Scientist: The target is acyl carrier protein from Flavobacterium: MNKQETIQELKAIVKPYILNQEAFDSLTEDTDFINDLKINSANLVDVILDIEEKYNILIDNESMERMINVKAAMAIIETKLAEKSSESPEK

The starting nanobody, with both chains numbered sequentially: EVQLVESGGGLVQPGGSLRLSCAASGGISSRLTLGWFRQAPGKEREFVAAITWRRGLTAYADSVKGRFTISADNSKNTAYLQMNSLKPEDTAVYYCAKIDRGGPSDWGQGTLVTVSS

Predicted structure:
């Protein structure tokens, strides 16, 4: 997984939801979705759905709760992509 | 377009419980996300909880975490909001809505919850 490409893809995904343009313009892997970008809790589930659609993966509630910043999102995407090639991805 | 009908509102004492229902019909897709919102007297409408239909992903407002639980029964096309440990501050008209990238839409008519002794 190309980190810089993934960061740009996530940046595009979150753009409709952000309330802090400064943090968005300078987004890094350490950027926090809620505290830095000011993404509303109501929109978090939609952000997750957009990620699932982009990468064709499934993200569970446990993983979503750990997805606090861009780095965590990339790690979860990588993990879920690896699980996707498994026989029984989840119930 | 999805049609949403709320039910279950009423008068309850502080510390009590209520369960709200949101029956969905019409354009139900695998991407459907349903949310509960509320509007208290003198306040703007605020987010309460959301659930994704297919996936069961949930999110909650900080003010209700640990007290409210959103769930869905896909076989009945119904979402539920279980409200426990109710406080007077939870008094509001509760609305169900479809949530997507453009924000909430396809609002139901609302159901009144009054928490008062």
């Amino acid at each position: 997984m190309n980190k810089q490409e993934t960061i740009q893809e996530l940046k595009a995904i979150v753009k409709p939801y952000i309330l802090n343009q400064e943090a968005f313009d300078s987004l890094t892997e350490d950027t926090d979705f809620i505290n830095d970008l000011k993404i509303n809790s109501a929109n978090l589930v939609d952000v997750i759905l957009d990620i699932e659609e982009k990468y064709n993966i499934l993200i569970d509630n446990e993983s979503m709760e750990r997805m606090i910043n861009v780095k965590a999102a990339m790690a979860i995407i990588e993990t879920k992509l690896a699980e996707k090639s498994s026989e029984s991805p989840e119930k | 377009e999805v049609q949403l009908v709320e039910s279950g509102g009423g008068l309850v004492q502080p510390g009590g419980s209520l369960r709200l229902s949101c029956a969905a019909s019409g354009g139900i897709s695998s991407r459907l996300t349903l949310g509960w919102f509320r509007q208290a007297p003198g306040k703007e409408r605020e987010f309460v909880a959301a659930i994704t239909w297919r996936r069961g992903l949930t999110a909650y407002a900080d003010s209700v975490k640990g007290r409210f639980t959103i769930s869905a029964d896909n076989s009945k096309n119904t979402a539920y909001l279980q409200m426990n440990s109710l406080k007077p501050e939870d008094t509001a008209v509760y609305y169900c809505a479809k949530i997507d990238r453009g924000g909430p839409s396809d609002w139901g008519q609302g159901t009144l919850v009054t928490v008062s002794s």

Every structure and every effect on binding here comes from computation, with no experiment behind it.

What happens with A59Y in the binder's CDR2, plus I99V and R101K in CDR3?

Colleague: The design is predicted to bind better and becomes the parent. Ala59 only grazes the target, whereas Tyr59 rests against its Ser41, Leu44 and Met64. Val99 settles onto target Ala42 and Asn43. Lys101 keeps the arginine's contact with target Tyr17 and adds Pro16, but lacks the salt bridge to Asp50. Elsewhere, binder Arg31 gains a salt bridge to target Asp46. Closer packing may help, though no single replacement can take the credit.

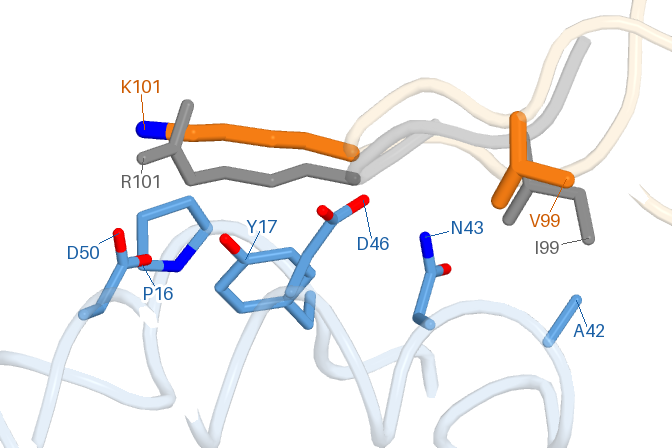
R101K and I99V near target Tyr17, Ala42 and Asp50, with old side chains gray, new ones orange and target residues blue. Throughout, dashed lines are the polar contacts of just the one model drawn; the text goes by what most predictions agree on, which may be fewer bonds.

Scientist: Staying in CDR3, how about V99A with G103L?

Colleague: It ranks far worse, and the model cannot place the binder reliably. Alanine would shrink Val99's contact with target Ala42 and Asn43, while leucine adds bulk and restricts the backbone where Gly103 skims Asn43. Either could be responsible.

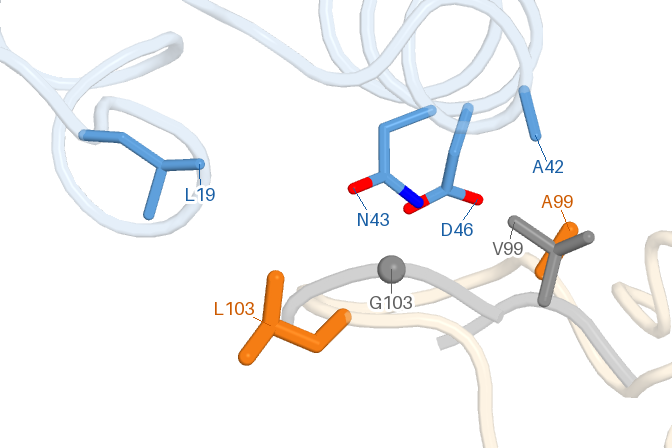
V99A and G103L beside target Ala42, Asn43 and Asp46.

Scientist: And A50L, R54Y and Y59E, all in CDR2?

Colleague: That is a large predicted loss, with no dependable pose. Binder Ala50 lies against target Ala42, perhaps leaving too little room for leucine. Glu59 would put a charge beside the target's hydrophobic Leu44 and Met64. Arg54 only brushes target Leu49, so its contacts offer little explanation.

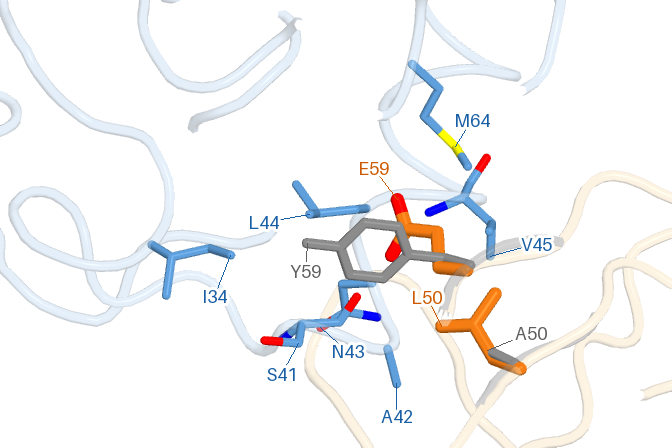
Y59E and A50L laid onto the parent's pose, near target Ala42, Leu44 and Met64.

Scientist: What does the model make of T58M, V99R and K101F?

Colleague: Binding becomes much less likely, and the pose is uncertain. Methionine cannot make a side-chain hydrogen bond like Thr58's to target Asn61. Arginine may be too long for Val99's place against target Ala42 and Asn43, and Phe101, beside target Pro16 and Tyr17, removes a positive charge facing an acidic protein. These effects cannot be separated.

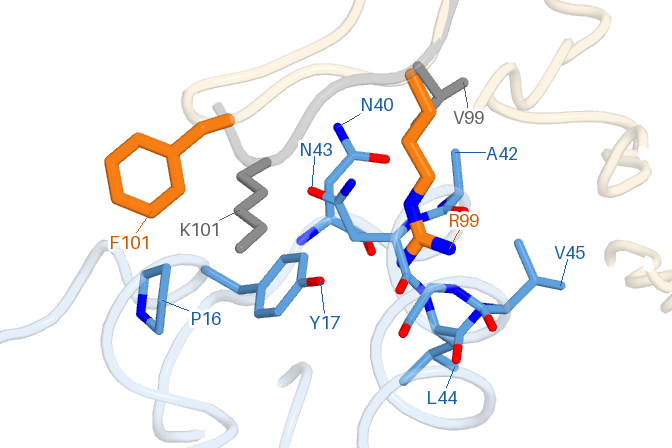
V99R and K101F laid onto the parent's pose, near target Pro16, Tyr17, Ala42 and Asn43.

Scientist: What about L57I alone, in CDR2?

Colleague: It is predicted to bind far worse, with no convincing placement on the target. Binder Leu57 nestles among target Val45, Ile48, Asn61 and Met64. Isoleucine is the same size and similarly hydrophobic, but branches next to the backbone, so this patch seems to demand a particular shape.

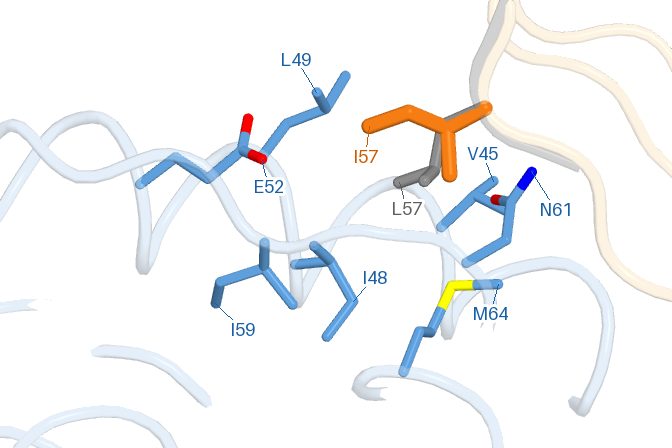
L57I laid onto the parent's pose, among target Val45, Ile48, Asn61 and Met64.

Scientist: The next step combines T52G and T58V in CDR2 with D100T in CDR3.

Colleague: It ranks better and is the new parent. Gly52 gives up threonine's packing on target Val45 and Leu49, only grazing Val45. Val58 loses the side-chain hydrogen bond to target Asn61 but keeps the backbone one, and Thr100 preserves the backbone bond to target Asn43. In CDR1, Arg31 gains a salt bridge to target Glu53 and Thr33 meets Val45. Shedding Asp100's negative charge may suit this acidic surface, though that remains an inference.

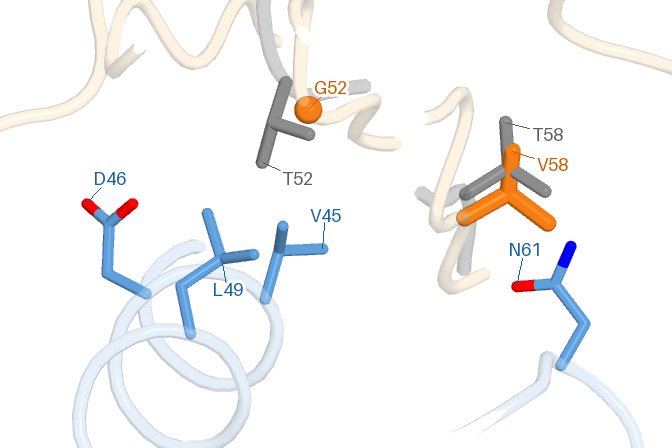
T58V and T52G near target Val45, Leu49 and Asn61.

Scientist: How does A50Y fare in CDR2?

Colleague: By the model, it is much less likely to bind, and no trustworthy pose emerges. Binder Ala50 now lightly touches target Ala42 and Val45. A tyrosine ring probably overfills that gap, which would also fit the earlier loss involving leucine there.

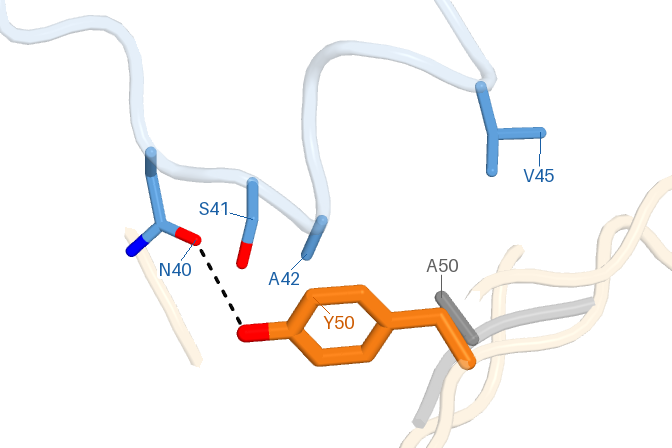
A50Y beside target Ser41, Ala42 and Val45.

Scientist: Suppose V58T, Y59A and T100D restore those starting residues.

Colleague: The result ranks worse, so the parent stays. The backbone bonds from positions 58 and 100 to target Asn61 and Asn43 persist. Tyr59's packing on target Ile34, Ser41, Leu44 and Met64 gives way to glancing contacts, and binder Leu57 trades target Val45 for Asp60. Lost packing or the returning negative charge could matter, but this step cannot distinguish them.

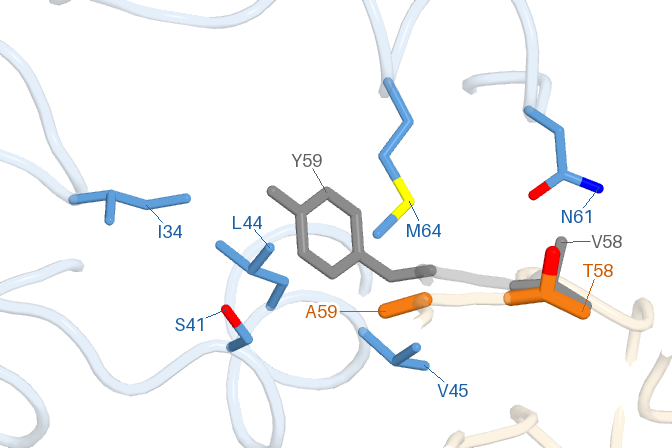
Y59A and V58T near target Ser41, Leu44, Asn61 and Met64.

Scientist: And G52E by itself?

Colleague: The predicted loss is large. Where glycine hardly meets the target, Glu52 presses on its Val45 and Leu49. Meanwhile, binder Gly56 loses its backbone hydrogen bond to target Asn61, and framework Phe37 leaves target Ala42. Threonine was accommodated here earlier, so the trouble is probably a longer, negatively charged side chain against hydrophobic residues on an already acidic helix.

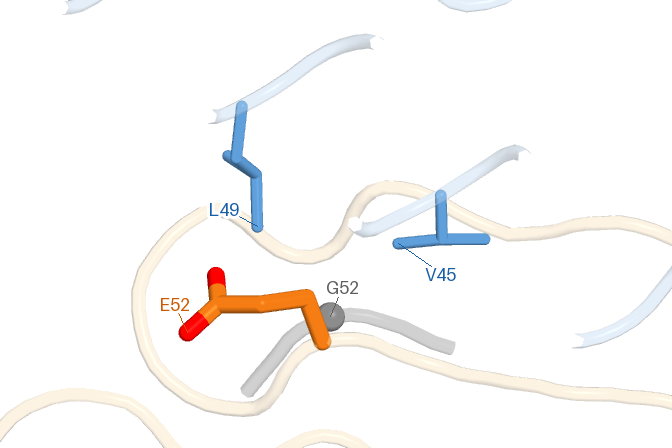
G52E beside target Val45 and Leu49.

Scientist: What comes of R31I in CDR1 with L57G and V58L in CDR2?

Colleague: This ranks far below the parent, without a credible pose. Binder Arg31 forms salt bridges to target Asp46, Asp50 and Glu53, which isoleucine cannot do. Glycine would vacate the patch Leu57 fills. Val58 bonds through its backbone, so leucine there is a less obvious suspect.

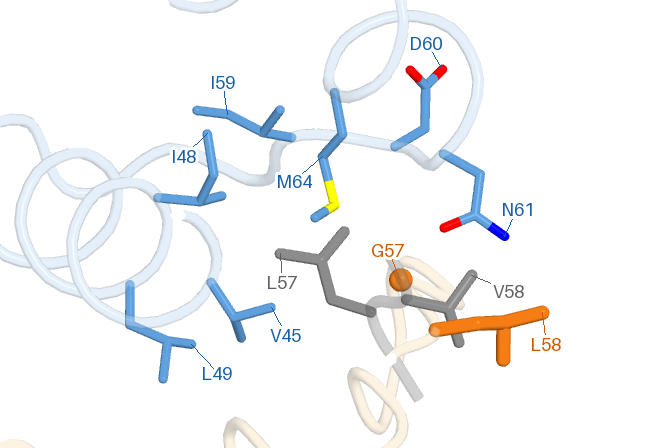
L57G and V58L near target Val45, Ile48, Asn61 and Met64.

Scientist: What if Y59A is the only replacement?

Colleague: It is a predicted gain, and it carries forward. Ala59 only skims target Ser41, Leu44, Val45 and Met64, but binder Arg55 and Leu57 now reach target Leu49, and Leu57 adds Asp60. Removing the ring may let CDR2 settle more closely. This suggests that the earlier loss involving Y59A came from V58T, T100D or both, and that Tyr59 need not have driven the first step's gain.

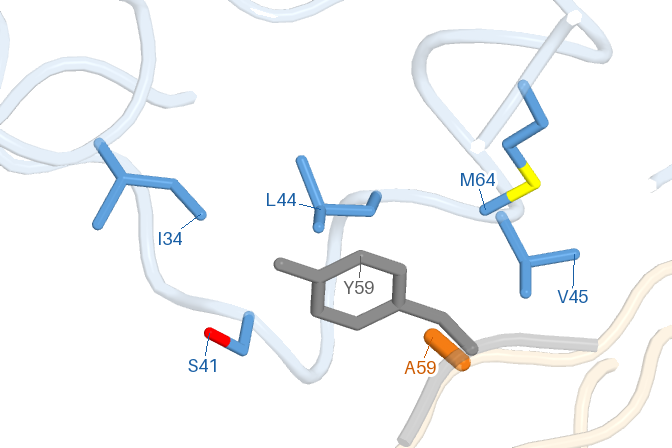
Y59A near target Ile34, Ser41, Leu44 and Met64.

Scientist: How do W53I and A59S do, both in CDR2?

Colleague: Together they are predicted to bind better, giving a new parent. Serine stays small but adds a hydroxyl, which hydrogen-bonds to the backbone of target Ser41 where alanine made only light contact. Neither tryptophan nor isoleucine at binder position 53 touches the target consistently. The new bond is a plausible reason, although W53I could act indirectly.

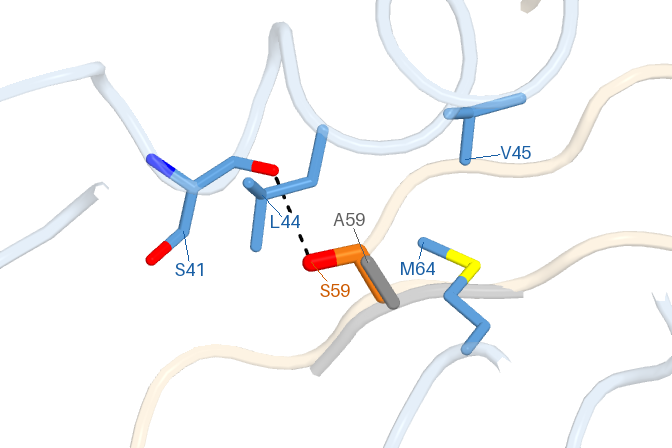
A59S near target Ser41, Leu44, Val45 and Met64.

Scientist: Now take G52F, L57S and K101M.

Colleague: The model finds binding far less likely and settles on no reliable pose. Phenylalanine could crowd target Val45, next to binder Gly52. Serine is small and polar for the hydrophobic patch under Leu57. In this parent, Lys101 lies on target Tyr17 and forms a salt bridge to Asp50, a charge pairing methionine cannot keep.

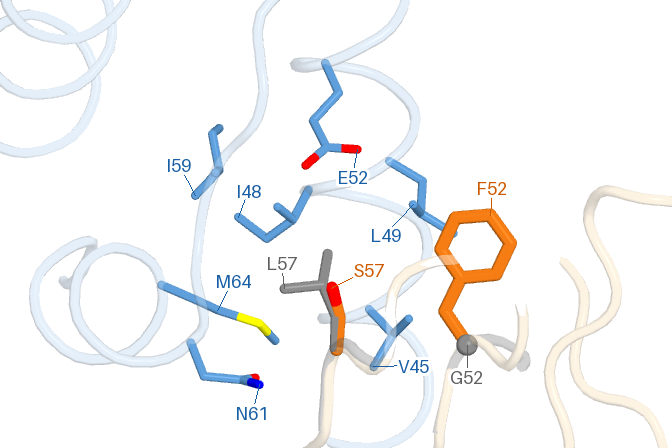
L57S and G52F laid onto the parent's pose, near target Val45, Ile48, Leu49 and Met64.

Scientist: What about R55Y with V58T?

Colleague: The pair ranks much worse, and its placement is doubtful. Binder Arg55 lies along target Leu49 and Leu58, pairs with Glu52 and hydrogen-bonds to the backbone of Ile59. Tyrosine lacks both the charge and the flexibility. Thr58 has kept its backbone bond to target Asn61 in earlier designs, so R55Y seems the likelier cause.

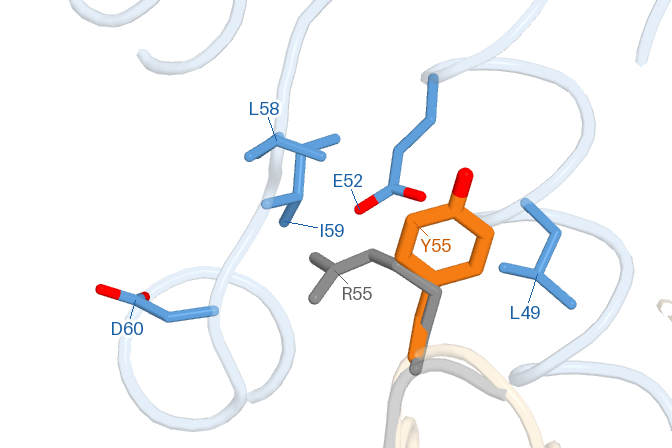
R55Y laid onto the parent's pose, near target Leu49, Glu52, Leu58 and Ile59.

Scientist: And V58N with V99Y?

Colleague: They bring a large predicted loss. Asn58 retains the backbone bond to target Asn61, and Tyr99 packs against target Ala42 and Asn43, which valine only brushes in this parent. Binder Lys101 also picks up target Pro16. The contacts do not explain this result.

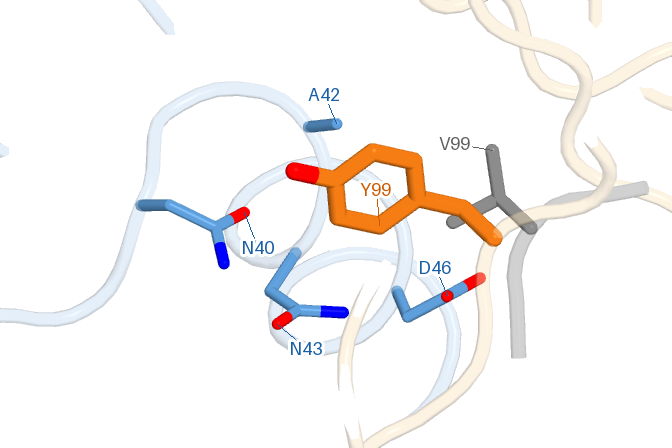
V99Y near target Asn40, Ala42, Asn43 and Asp46.

Scientist: What is the effect of R31N with L57S?

Colleague: The design is predicted to bind far worse, with no well-defined pose. Neutral Asn31 cannot replace the arginine's salt bridges to target Asp46, Asp50 and Glu53, and Ser57 would leave target Val45, Ile48, Leu49 and Met64 poorly covered. Either change might be enough.

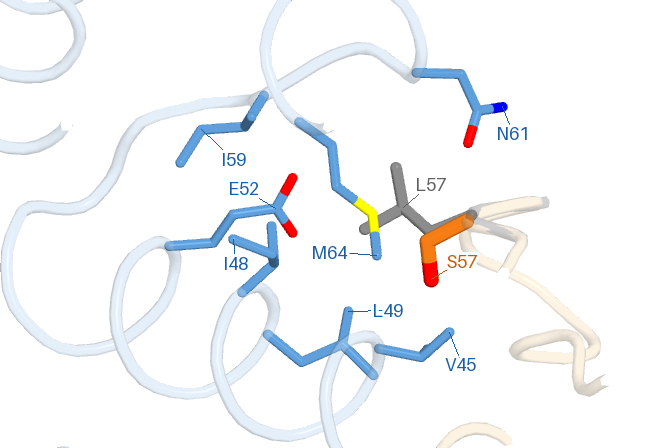
L57S laid onto the parent's pose, among target Val45, Ile48, Leu49 and Met64.

Scientist: Which design is best overall?

Colleague: The parent produced by W53I and A59S. It ranks far better than the start, and its predicted interface is confident. It carries T52G, W53I, T58V, A59S, I99V, D100T and R101K: EVQLVESGGGLVQPGGSLRLSCAASGGISSRLTLGWFRQAPGKEREFVAAIGIRRGLVSYADSVKGRFTISADNSKNTAYLQMNSLKPEDTAVYYCAKVTKGGPSDWGQGTLVTVSS

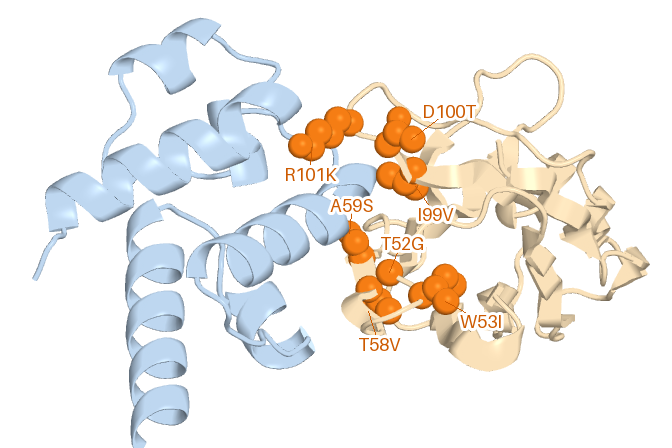
The final complex, with the target pale blue, the binder pale orange and side chains that differ from the start as orange spheres.

Scientist: So what does this target want from a binder?

Colleague: The predictions favor a well-fitted hydrophobic center flanked by positive charges. Binder Leu57 covers target Val45, Ile48, Leu49 and Met64, and even isoleucine substitutes poorly. Binder Arg31 meets target Asp46, Asp50 and Glu53, Arg55 meets Glu52, and Lys101 meets Asp50 and Tyr17. Removing any of those charges accompanies a large predicted loss, though always alongside other replacements.

Around them, binder Thr33 hydrogen-bonds to target Asp46, and framework Phe47 rests on Ser41 and Ala42. The backbones of binder Gly56 and Val58 hold target Asn61, and that of Thr100 holds Asn43. Valine at 58 and threonine at 100 are favored as a pair.

The model prefers small side chains at the remaining close approaches: alanine at binder position 50, glycine at 52, and at 59 a serine that can reach the backbone of target Ser41. Valine suits 99, on less direct evidence. The predictions argue against bulk at 50, glutamate at 52 and any of the tested replacements for Leu57, and they warn that extra contact alone need not improve a design.